# Nanobody mutations at the surface of a Variovorax DUF4224 protein

The surface this nanobody covers on its target, a DUF4224 domain-containing protein from Variovorax, spans a helix of charged and small nonpolar residues, neighboring strands, the amino terminus and part of a later helix.

Target sequence: MPMTLLNRLCCAQLPLKIDDQSDIEKCDVLRAAQLIEADLPPVLHQRGRTVYSGQATVMRVTAKGQFAAKQHR

Starting nanobody: QVQLVESGGGLVQAGGSLRLSCAASGFISSIVLIAWFRRAPGKEREFVAAIMLSNGSTFYTDSVKGRFTISRDHAKNTVSLQMNSLRPEDTAVYYCATRLISTDDIYWGQGTRVTVSA

Structure prediction before any mutation:
Amino acid sequence: MPMTLLNRLCCAQLPLKIDDQSDIEKCDVLRAAQLIEADLPPVLHQRGRTVYSGQATVMRVTAKGQFAAKQHR
Amino acid sequence: QVQLVESGGGLVQAGGSLRLSCAASGFISSIVLIAWFRRAPGKEREFVAAIMLSNGSTFYTDSVKGRFTISRDHAKNTVSLQMNSLRPEDTAVYYCATRLISTDDIYWGQGTRVTVSA
Repeated sequence: MPMTLLNRLCCAQLPLKIDDQSDIEKCDVLRAAQLIEADLPPVLHQRGRTVYSGQATVMRVTAKGQFAAKQHR
Repeated sequence: QVQLVESGGGLVQAGGSLRLSCAASGFISSIVLIAWFRRAPGKEREFVAAIMLSNGSTFYTDSVKGRFTISRDHAKNTVSLQMNSLRPEDTAVYYCATRLISTDDIYWGQGTRVTVSA
């Protein structure tokens, strides 16, 4: 779940590049929730499918994100 | 631009069910994801569930997994949140939100209130 990734990011050396499509989707959600700051790769639309065209870069976990990570569980 | 309208909130007894809907209009083909967030009284807004519109992947916060189901109705351009086995701690204003392909901005609906009585 995206909260598990958030916990990893709190302990990671940032900035961190993310290649896995599923993890990039989680980053998209976490950024939308204002829990992280991240640069997301362009999204491509291919016959009803949307894919991330490269790496995401997580720049930091916000103060809200740090608090949410500690409250999760 | 894109507009999101939530509906389906109300008062329900613990153990009951509600179905929330998020109707999207404008730039619908550009939507990357639709998510539900909630804000309980005195608390910050928290993630509930999301669906990626291209591949249908779904994500849930742990406290709702197995009870809530997010789904998409392609014909009506709506995303629904089916909420079963409701608990008083699910009481909140529920918001839908979206991100479009062309921008990093998040667009929010105005919210719909859900109250779960003991």

All structures and binding changes here are computed by a model rather than measured. Numbering runs sequentially along each chain and follows no antibody scheme. Each candidate adds mutations to the incumbent, the best nanobody so far, and is compared with it.

## Val32Asn

Does predicted binding get worse or better with Val32Asn?

Prediction: Much worse, most likely. In CDR1, Val32 only grazes target Asp28 and Tyr52, yet with asparagine the model cannot place the binder reliably. Valine may help shape the loop, since its slight contacts hardly explain the loss.

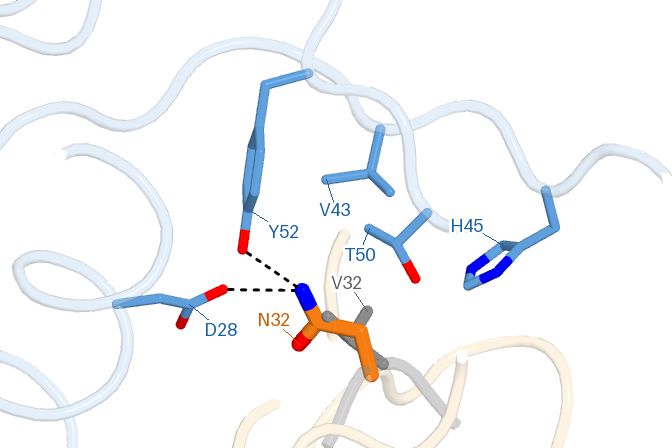
Val32Asn with target Asp28, Val43 and Tyr52; close-ups show the old side chain in gray, the new one in orange and target residues in blue. Here and below, any dashes link polar atoms that lie close in one sampled model; the text follows the consensus of the predictions, so the two can differ.

## Asp104Leu

Is Asp104Leu harmful or helpful to the modelled complex?

Prediction: Helpful. This CDR3 position gives up a salt bridge to target Arg31, but leucine still lies against that residue, forms a backbone hydrogen bond to it and reaches target Leu40. Nonpolar packing may suit this spot better than charge pairing.

In the framework, binder Glu44 gains a salt bridge to target Lys64, while binder Phe47 and Tyr60 engage target Met1 through packing and a backbone hydrogen bond, respectively. This candidate becomes the incumbent.

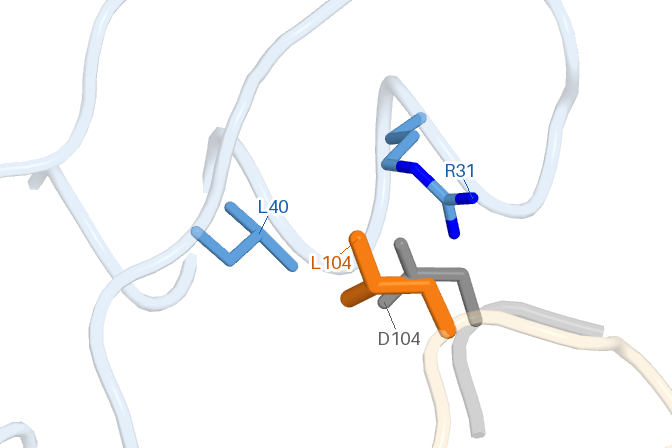
Asp104Leu with target Arg31 and Leu40.

## Phe59Ile

Could Phe59Ile boost the binder's predicted affinity?

Prediction: No, it likely reduces binding. Isoleucine keeps this CDR2 position against target Pro2 and Val29 and adds target Met3, but binder Phe47 and Tyr60 lose their hold on target Met1. The aromatic ring may be better at positioning the target's amino terminus.

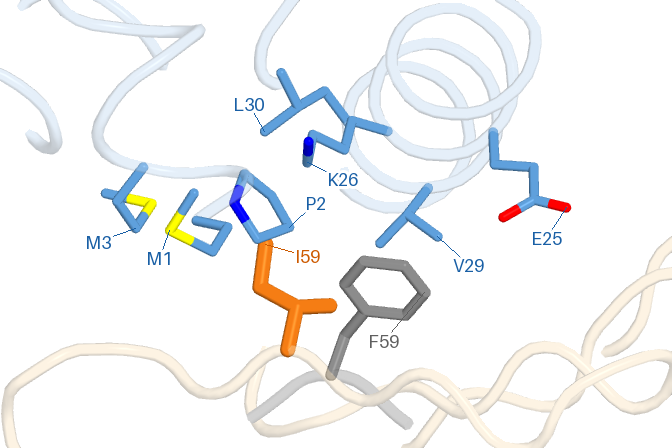
Phe59Ile with target Met1, Pro2, Met3 and Val29.

## Ser29Asp

Does Ser29Asp push the computed affinity up or down?

Prediction: Neither direction, it seems. Ser29 in CDR1 makes a backbone hydrogen bond to target His45, whereas aspartate has no lasting contact. Binder Ala50 meanwhile meets target Val29, so the lost bond may be either dispensable or offset. The mutation is not carried forward.

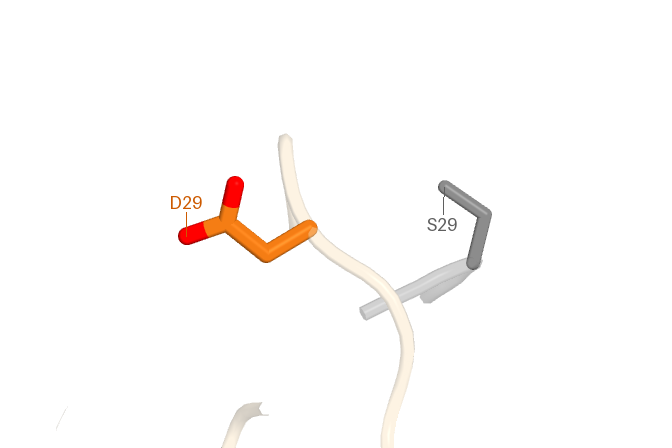
Ser29Asp, with the old binder laid onto the new pose and no target residue close enough to draw.

## Arg99Asn

Should we expect worse or better binding from Arg99Asn?

Prediction: Far worse, most likely. Arg99 in CDR3 rests against target Asp28 and forms a salt bridge with it. Asparagine is shorter and neutral, so it probably cannot replace that pairing, and no dependable binding arrangement emerges.

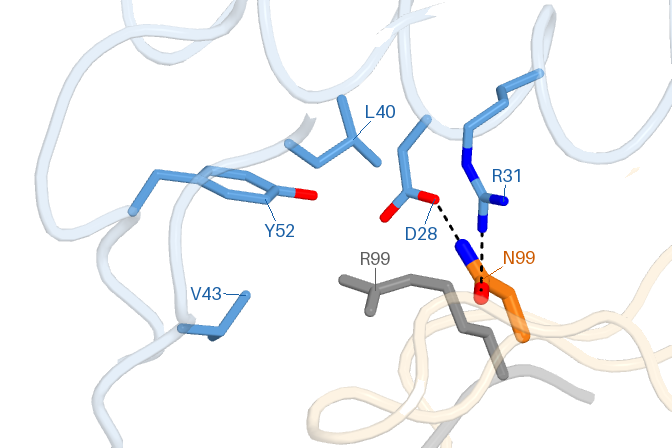
Arg99Asn with target Asp28, Arg31 and Tyr52.

## Val32Thr and Ser57Asn

Are Val32Thr and Ser57Asn together harmful or helpful to the predicted complex?

Prediction: Harmful. Thr32 brushes target Asp28 and Val43, where valine brushed Asp28 and Tyr52. In CDR2, Asn57 turns a faint contact with target Glu25 into a hydrogen bond.

Elsewhere, binder Arg99 reaches target Leu40, but binder Ser29 and Ser54 let go of target His45 and Arg49, respectively. The losses may outweigh the gains, though neither mutation can be blamed alone.

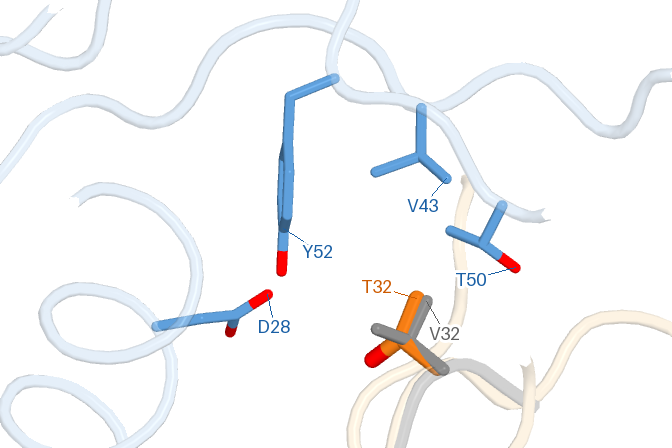
Val32Thr with target Asp28, Val43, Thr50 and Tyr52.

## Arg99Trp

Could Arg99Trp strengthen modelled binding?

Prediction: No, it likely weakens binding sharply. Tryptophan offers a broad ring but no positive charge for target Asp28, and the binder's placement becomes uncertain. Bulk appears to be no substitute for arginine's salt bridge.

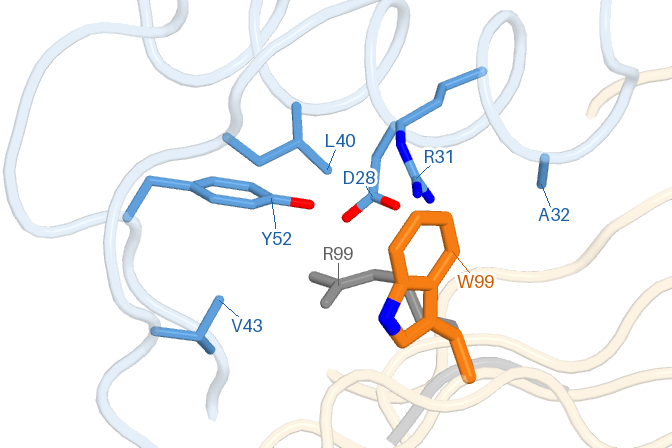
Arg99Trp laid onto the earlier design's pose, with target Asp28, Arg31 and Ala32.

## Arg99Tyr

Which way does Arg99Tyr move the predicted affinity?

Prediction: Down, a long way. The model again finds no convincing complex. Tyrosine's hydroxyl can hydrogen-bond to a carboxylate, but a rigid, neutral side chain seems unable to reproduce arginine's pairing with target Asp28.

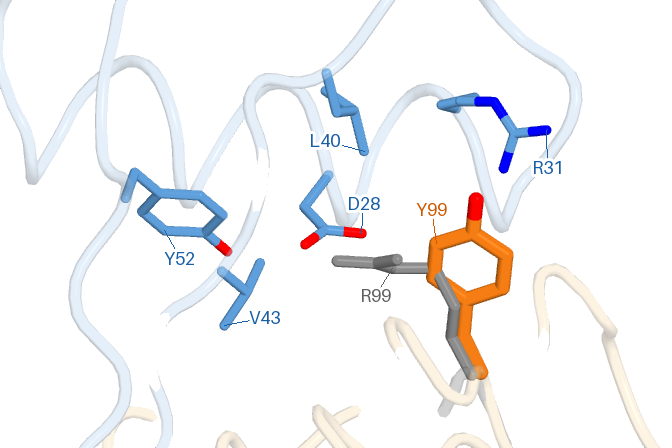
Arg99Tyr laid onto the earlier design's pose, with target Asp28, Arg31 and Tyr52.

## Phe59Ser

Does computed binding get worse or better with Phe59Ser?

Prediction: Much worse, most likely. Phe59 covers target Pro2 and Val29, and with small, polar serine the binder has no reliable placement. Isoleucine costs less here, which suggests that this patch favors a large nonpolar partner.

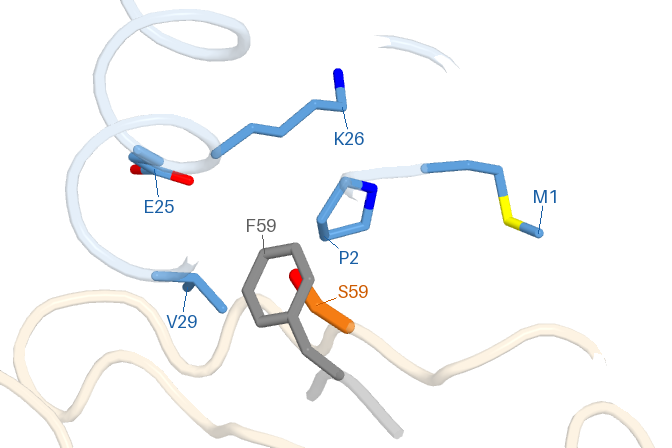
Phe59Ser with target Pro2, Glu25 and Val29.

## Leu33Arg and Leu53Tyr

Do Leu33Arg and Leu53Tyr harm or help the modelled complex?

Prediction: They harm it greatly. In CDR1, Leu33's packing against target Asp28 becomes a salt bridge, while position 53 in CDR2 has no steady contact before or after. These contacts do not explain the drop. Arg33 might compete with binder Arg99 for the same carboxylate, but its effect is not isolated.

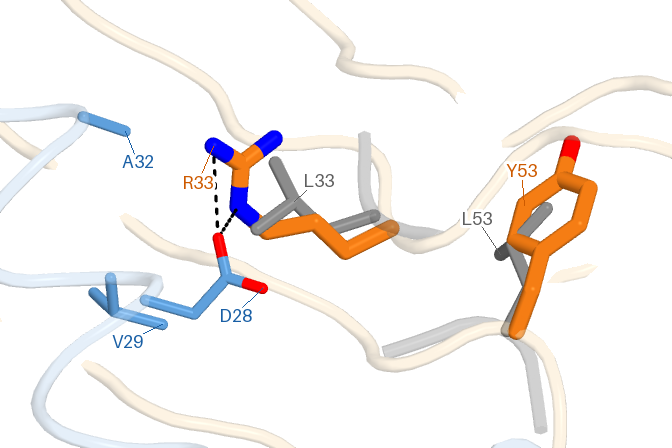
Leu33Arg and Leu53Tyr with target Asp28, Val29 and Ala32.

## Leu33Pro and Ser54Ile

Could Leu33Pro with Ser54Ile raise the expected affinity?

Prediction: No, binding likely falls steeply. In the incumbent, Leu33 touches target Asp28, and Ser54 in CDR2 sits against target Arg49 and Thr50. The candidate cannot be placed with confidence. Proline could distort the backbone, isoleucine could crowd its neighbors, or both.

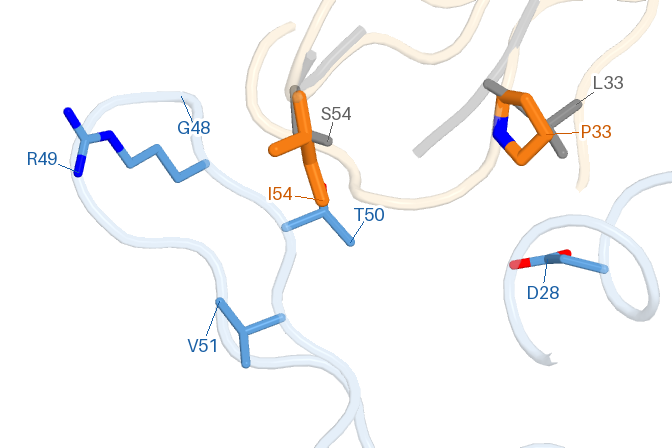
Ser54Ile and Leu33Pro laid onto the earlier design's pose, with target Asp28, Arg49 and Thr50.

## Ser54Asp

Does Ser54Asp send predicted affinity up or down?

Prediction: Sharply down. Aspartate keeps serine's contacts with target Arg49 and Thr50 and adds hydrogen bonds to their backbone. However, binder Phe47 and Tyr60 lose target Met1. A larger, charged residue may shift the binder or be costly to strip of water, though the local contacts alone do not account for such a fall.

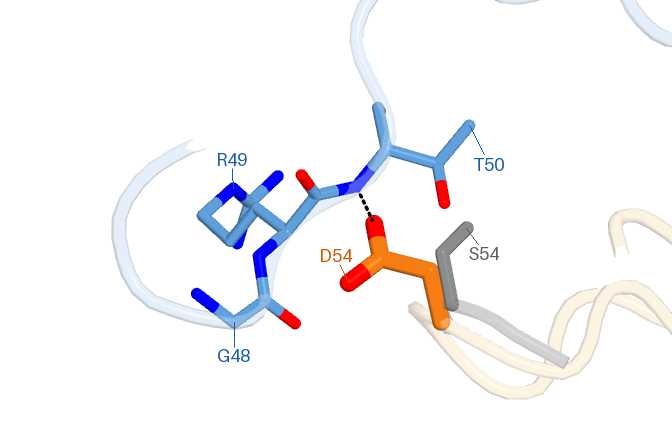
Ser54Asp with target Gly48, Arg49 and Thr50.

## Leu33Thr and Ser54Gly

Is binding expected to be worse or better with Leu33Thr and Ser54Gly?

Prediction: Far worse, most likely. Both residues shrink, and the model settles on no trustworthy arrangement. Reduced packing against target Asp28, Arg49 and Thr50 is a plausible cause, as is a looser CDR2, but the two mutations cannot be separated.

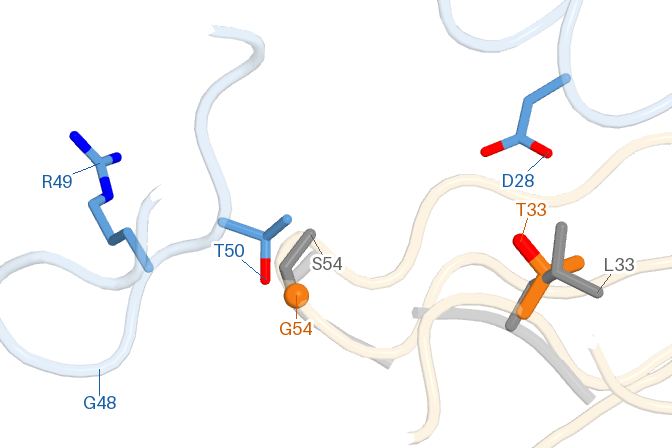
Ser54Gly and Leu33Thr with target Asp28, Arg49 and Thr50.

## Ser30Gly and Leu33Asn

Is combining Ser30Gly and Leu33Asn harmful or helpful to the computed complex?

Prediction: Very harmful. Gly30 loses serine's light touch on target His45, and Asn33 only skims target Asp28 and Val29, where leucine rested on Asp28. Binder Ala50 gains target Val29, but binder Ser29, Phe47 and Ser54 lose target His45, Met1 and Arg49, respectively.

Every candidate replacing Leu33 has fared badly, which hints that leucine matters, although each also carries a second mutation.

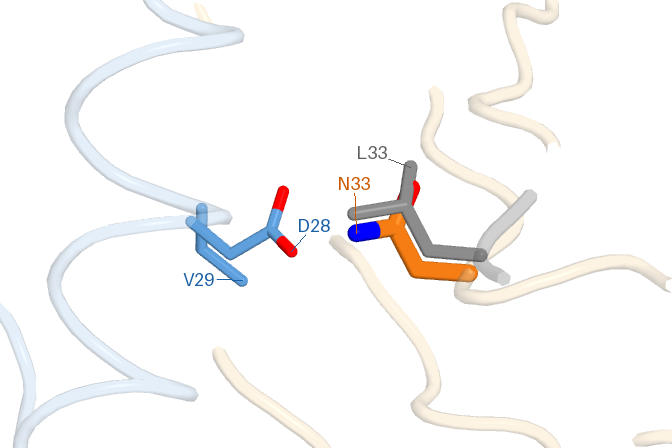
Leu33Asn with target Asp28 and Val29.

## Ile101Asn

Could Ile101Asn boost predicted binding?

Prediction: Yes, it likely does. Ile101 in CDR3 lies against target Val43 and His45. Asparagine keeps the Val43 contact and hydrogen-bonds to that residue's backbone, suggesting that this strand rewards a polar partner. Binder Val32 also settles against target Val43, while binder Ser54 loses target Arg49. This candidate becomes the incumbent, with Asp104Leu retained.

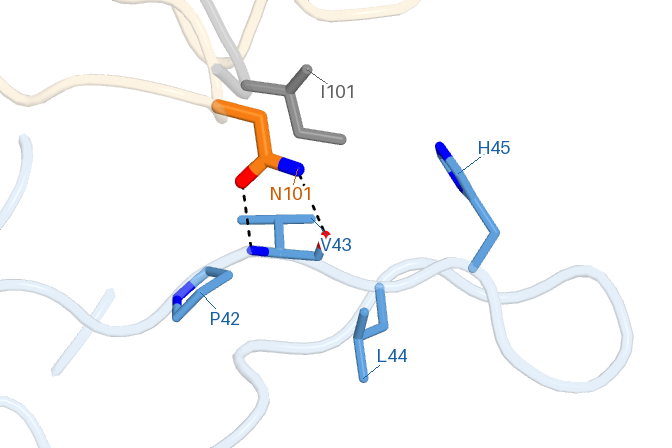
Ile101Asn with target Pro42, Val43, Leu44 and His45.

## Leu104Tyr

Does Leu104Tyr push modelled affinity up or down?

Prediction: Down. Tyrosine preserves leucine's interactions with target Arg31 and Leu40, reaches target Asp39 and hydrogen-bonds to the Leu40 backbone. The added contacts leave the decline unexplained; perhaps the rigid ring fits less comfortably than leucine.

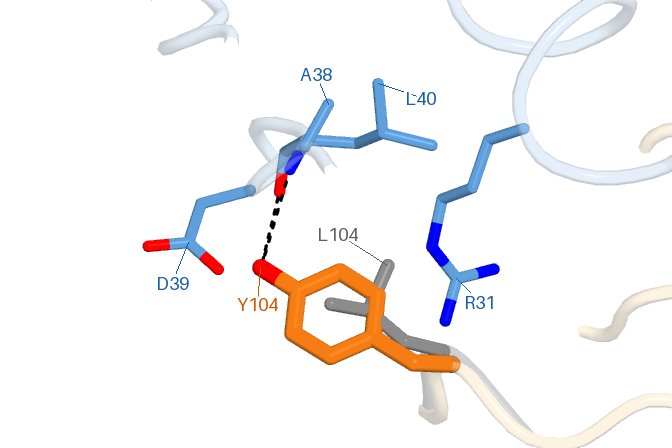
Leu104Tyr with target Arg31, Asp39 and Leu40.

## Leu53Trp and Ile106Leu

Are Leu53Trp and Ile106Leu harmful or helpful to the predicted complex?

Prediction: Helpful. Trp53, like the leucine before it, makes no persistent target contact. In CDR3, Leu106 touches target Ala32 more lightly than isoleucine does, and binder Arg45 loses a backbone hydrogen bond to target Lys64. The contacts do not explain the gain, and the credit belongs to the pair. Both mutations join the incumbent.

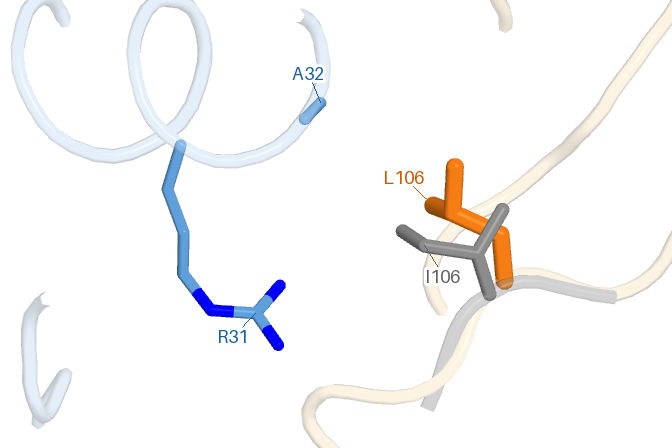
Ile106Leu with target Arg31 and Ala32.

## Arg99Lys and Leu106Ile

Could Arg99Lys with Leu106Ile improve the computed affinity?

Prediction: No, it likely reduces binding greatly. Lysine keeps the salt bridge to target Asp28, and Ile106 restores closer packing with target Ala32. Binder Leu33 also reaches Ala32, and binder Ser54 hydrogen-bonds to target Thr50.

Nothing in these contacts explains the fall. Arginine's flat, hydrogen-bonding guanidinium group may matter beyond its charge, but the reversal at position 106 could contribute too.

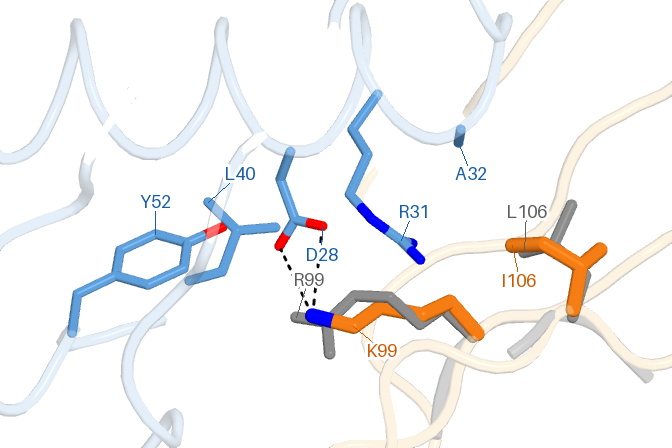
Arg99Lys and Leu106Ile with target Asp28, Arg31 and Ala32.

## Leu104Ile and Leu106Val

Do Leu104Ile and Leu106Val move predicted affinity up or down?

Prediction: Far down. Ile104 keeps its packing and backbone hydrogen bond with target Arg31 but loses target Leu40, while Val106 sits more firmly on target Ala32. Binder Ala50 gains target Val29, and binder Glu44 loses its salt bridge to target Lys64. Both new side chains branch close to the backbone, which may reshape CDR3, though their separate effects are unknown.

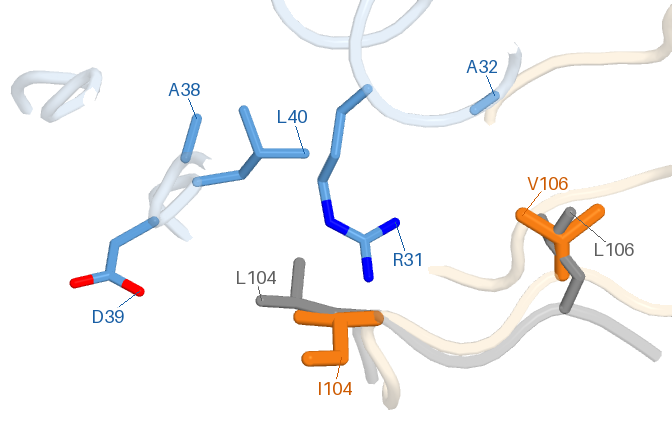
Leu104Ile and Leu106Val with target Arg31, Ala32 and Leu40.

## The final design

The best design overall carries Leu53Trp, Ile101Asn, Asp104Leu and Ile106Leu. Its predicted binding is far better than the starting nanobody's, and its interface is modelled with confidence.

Final nanobody: QVQLVESGGGLVQAGGSLRLSCAASGFISSIVLIAWFRRAPGKEREFVAAIMWSNGSTFYTDSVKGRFTISRDHAKNTVSLQMNSLRPEDTAVYYCATRLNSTLDLYWGQGTRVTVSA

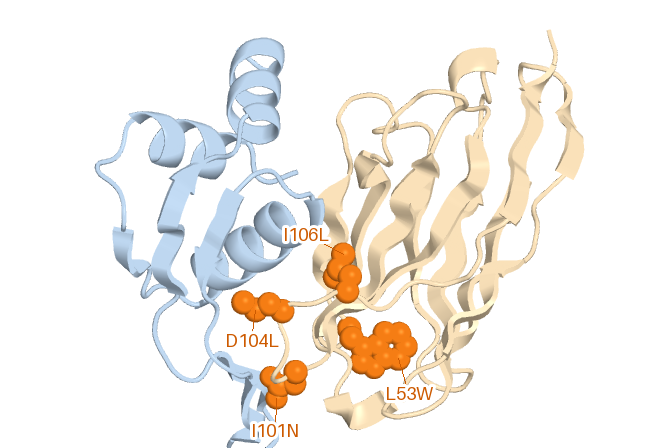
The whole final complex, with the target pale blue, the binder pale orange and side chains that differ from the start as orange spheres.

## What this target wants from a binder

Along the target's helix, the predictions favor binder Arg99 paired with target Asp28, probably with Leu33 beside it. They favor phenylalanine at binder position 59, covering target Pro2 and Val29. In CDR3, they prefer leucine at 104, spanning target Arg31 and Leu40, and asparagine at 101, bonding to the backbone of target Val43. Valine at 32 and a small, neutral serine at 54 are also favored, as are Trp53 and Leu106 taken together.

The modelled interface is completed by binder Met52, Asn55 and Ser57 around target Glu25, and by the framework: Phe37 on target Ala33, Phe47 and Tyr60 at target Met1, Glu44 with target Lys64, and Asp62 with target His72. None of these binder positions is tested alone.

The predictions argue against neutral replacements for Arg99, smaller residues at 59, asparagine at 32, aspartate at 54 and tyrosine at 104. They also caution against choosing a mutation merely because it adds a hydrogen bond or salt bridge, since several candidates gain one and still rank lower.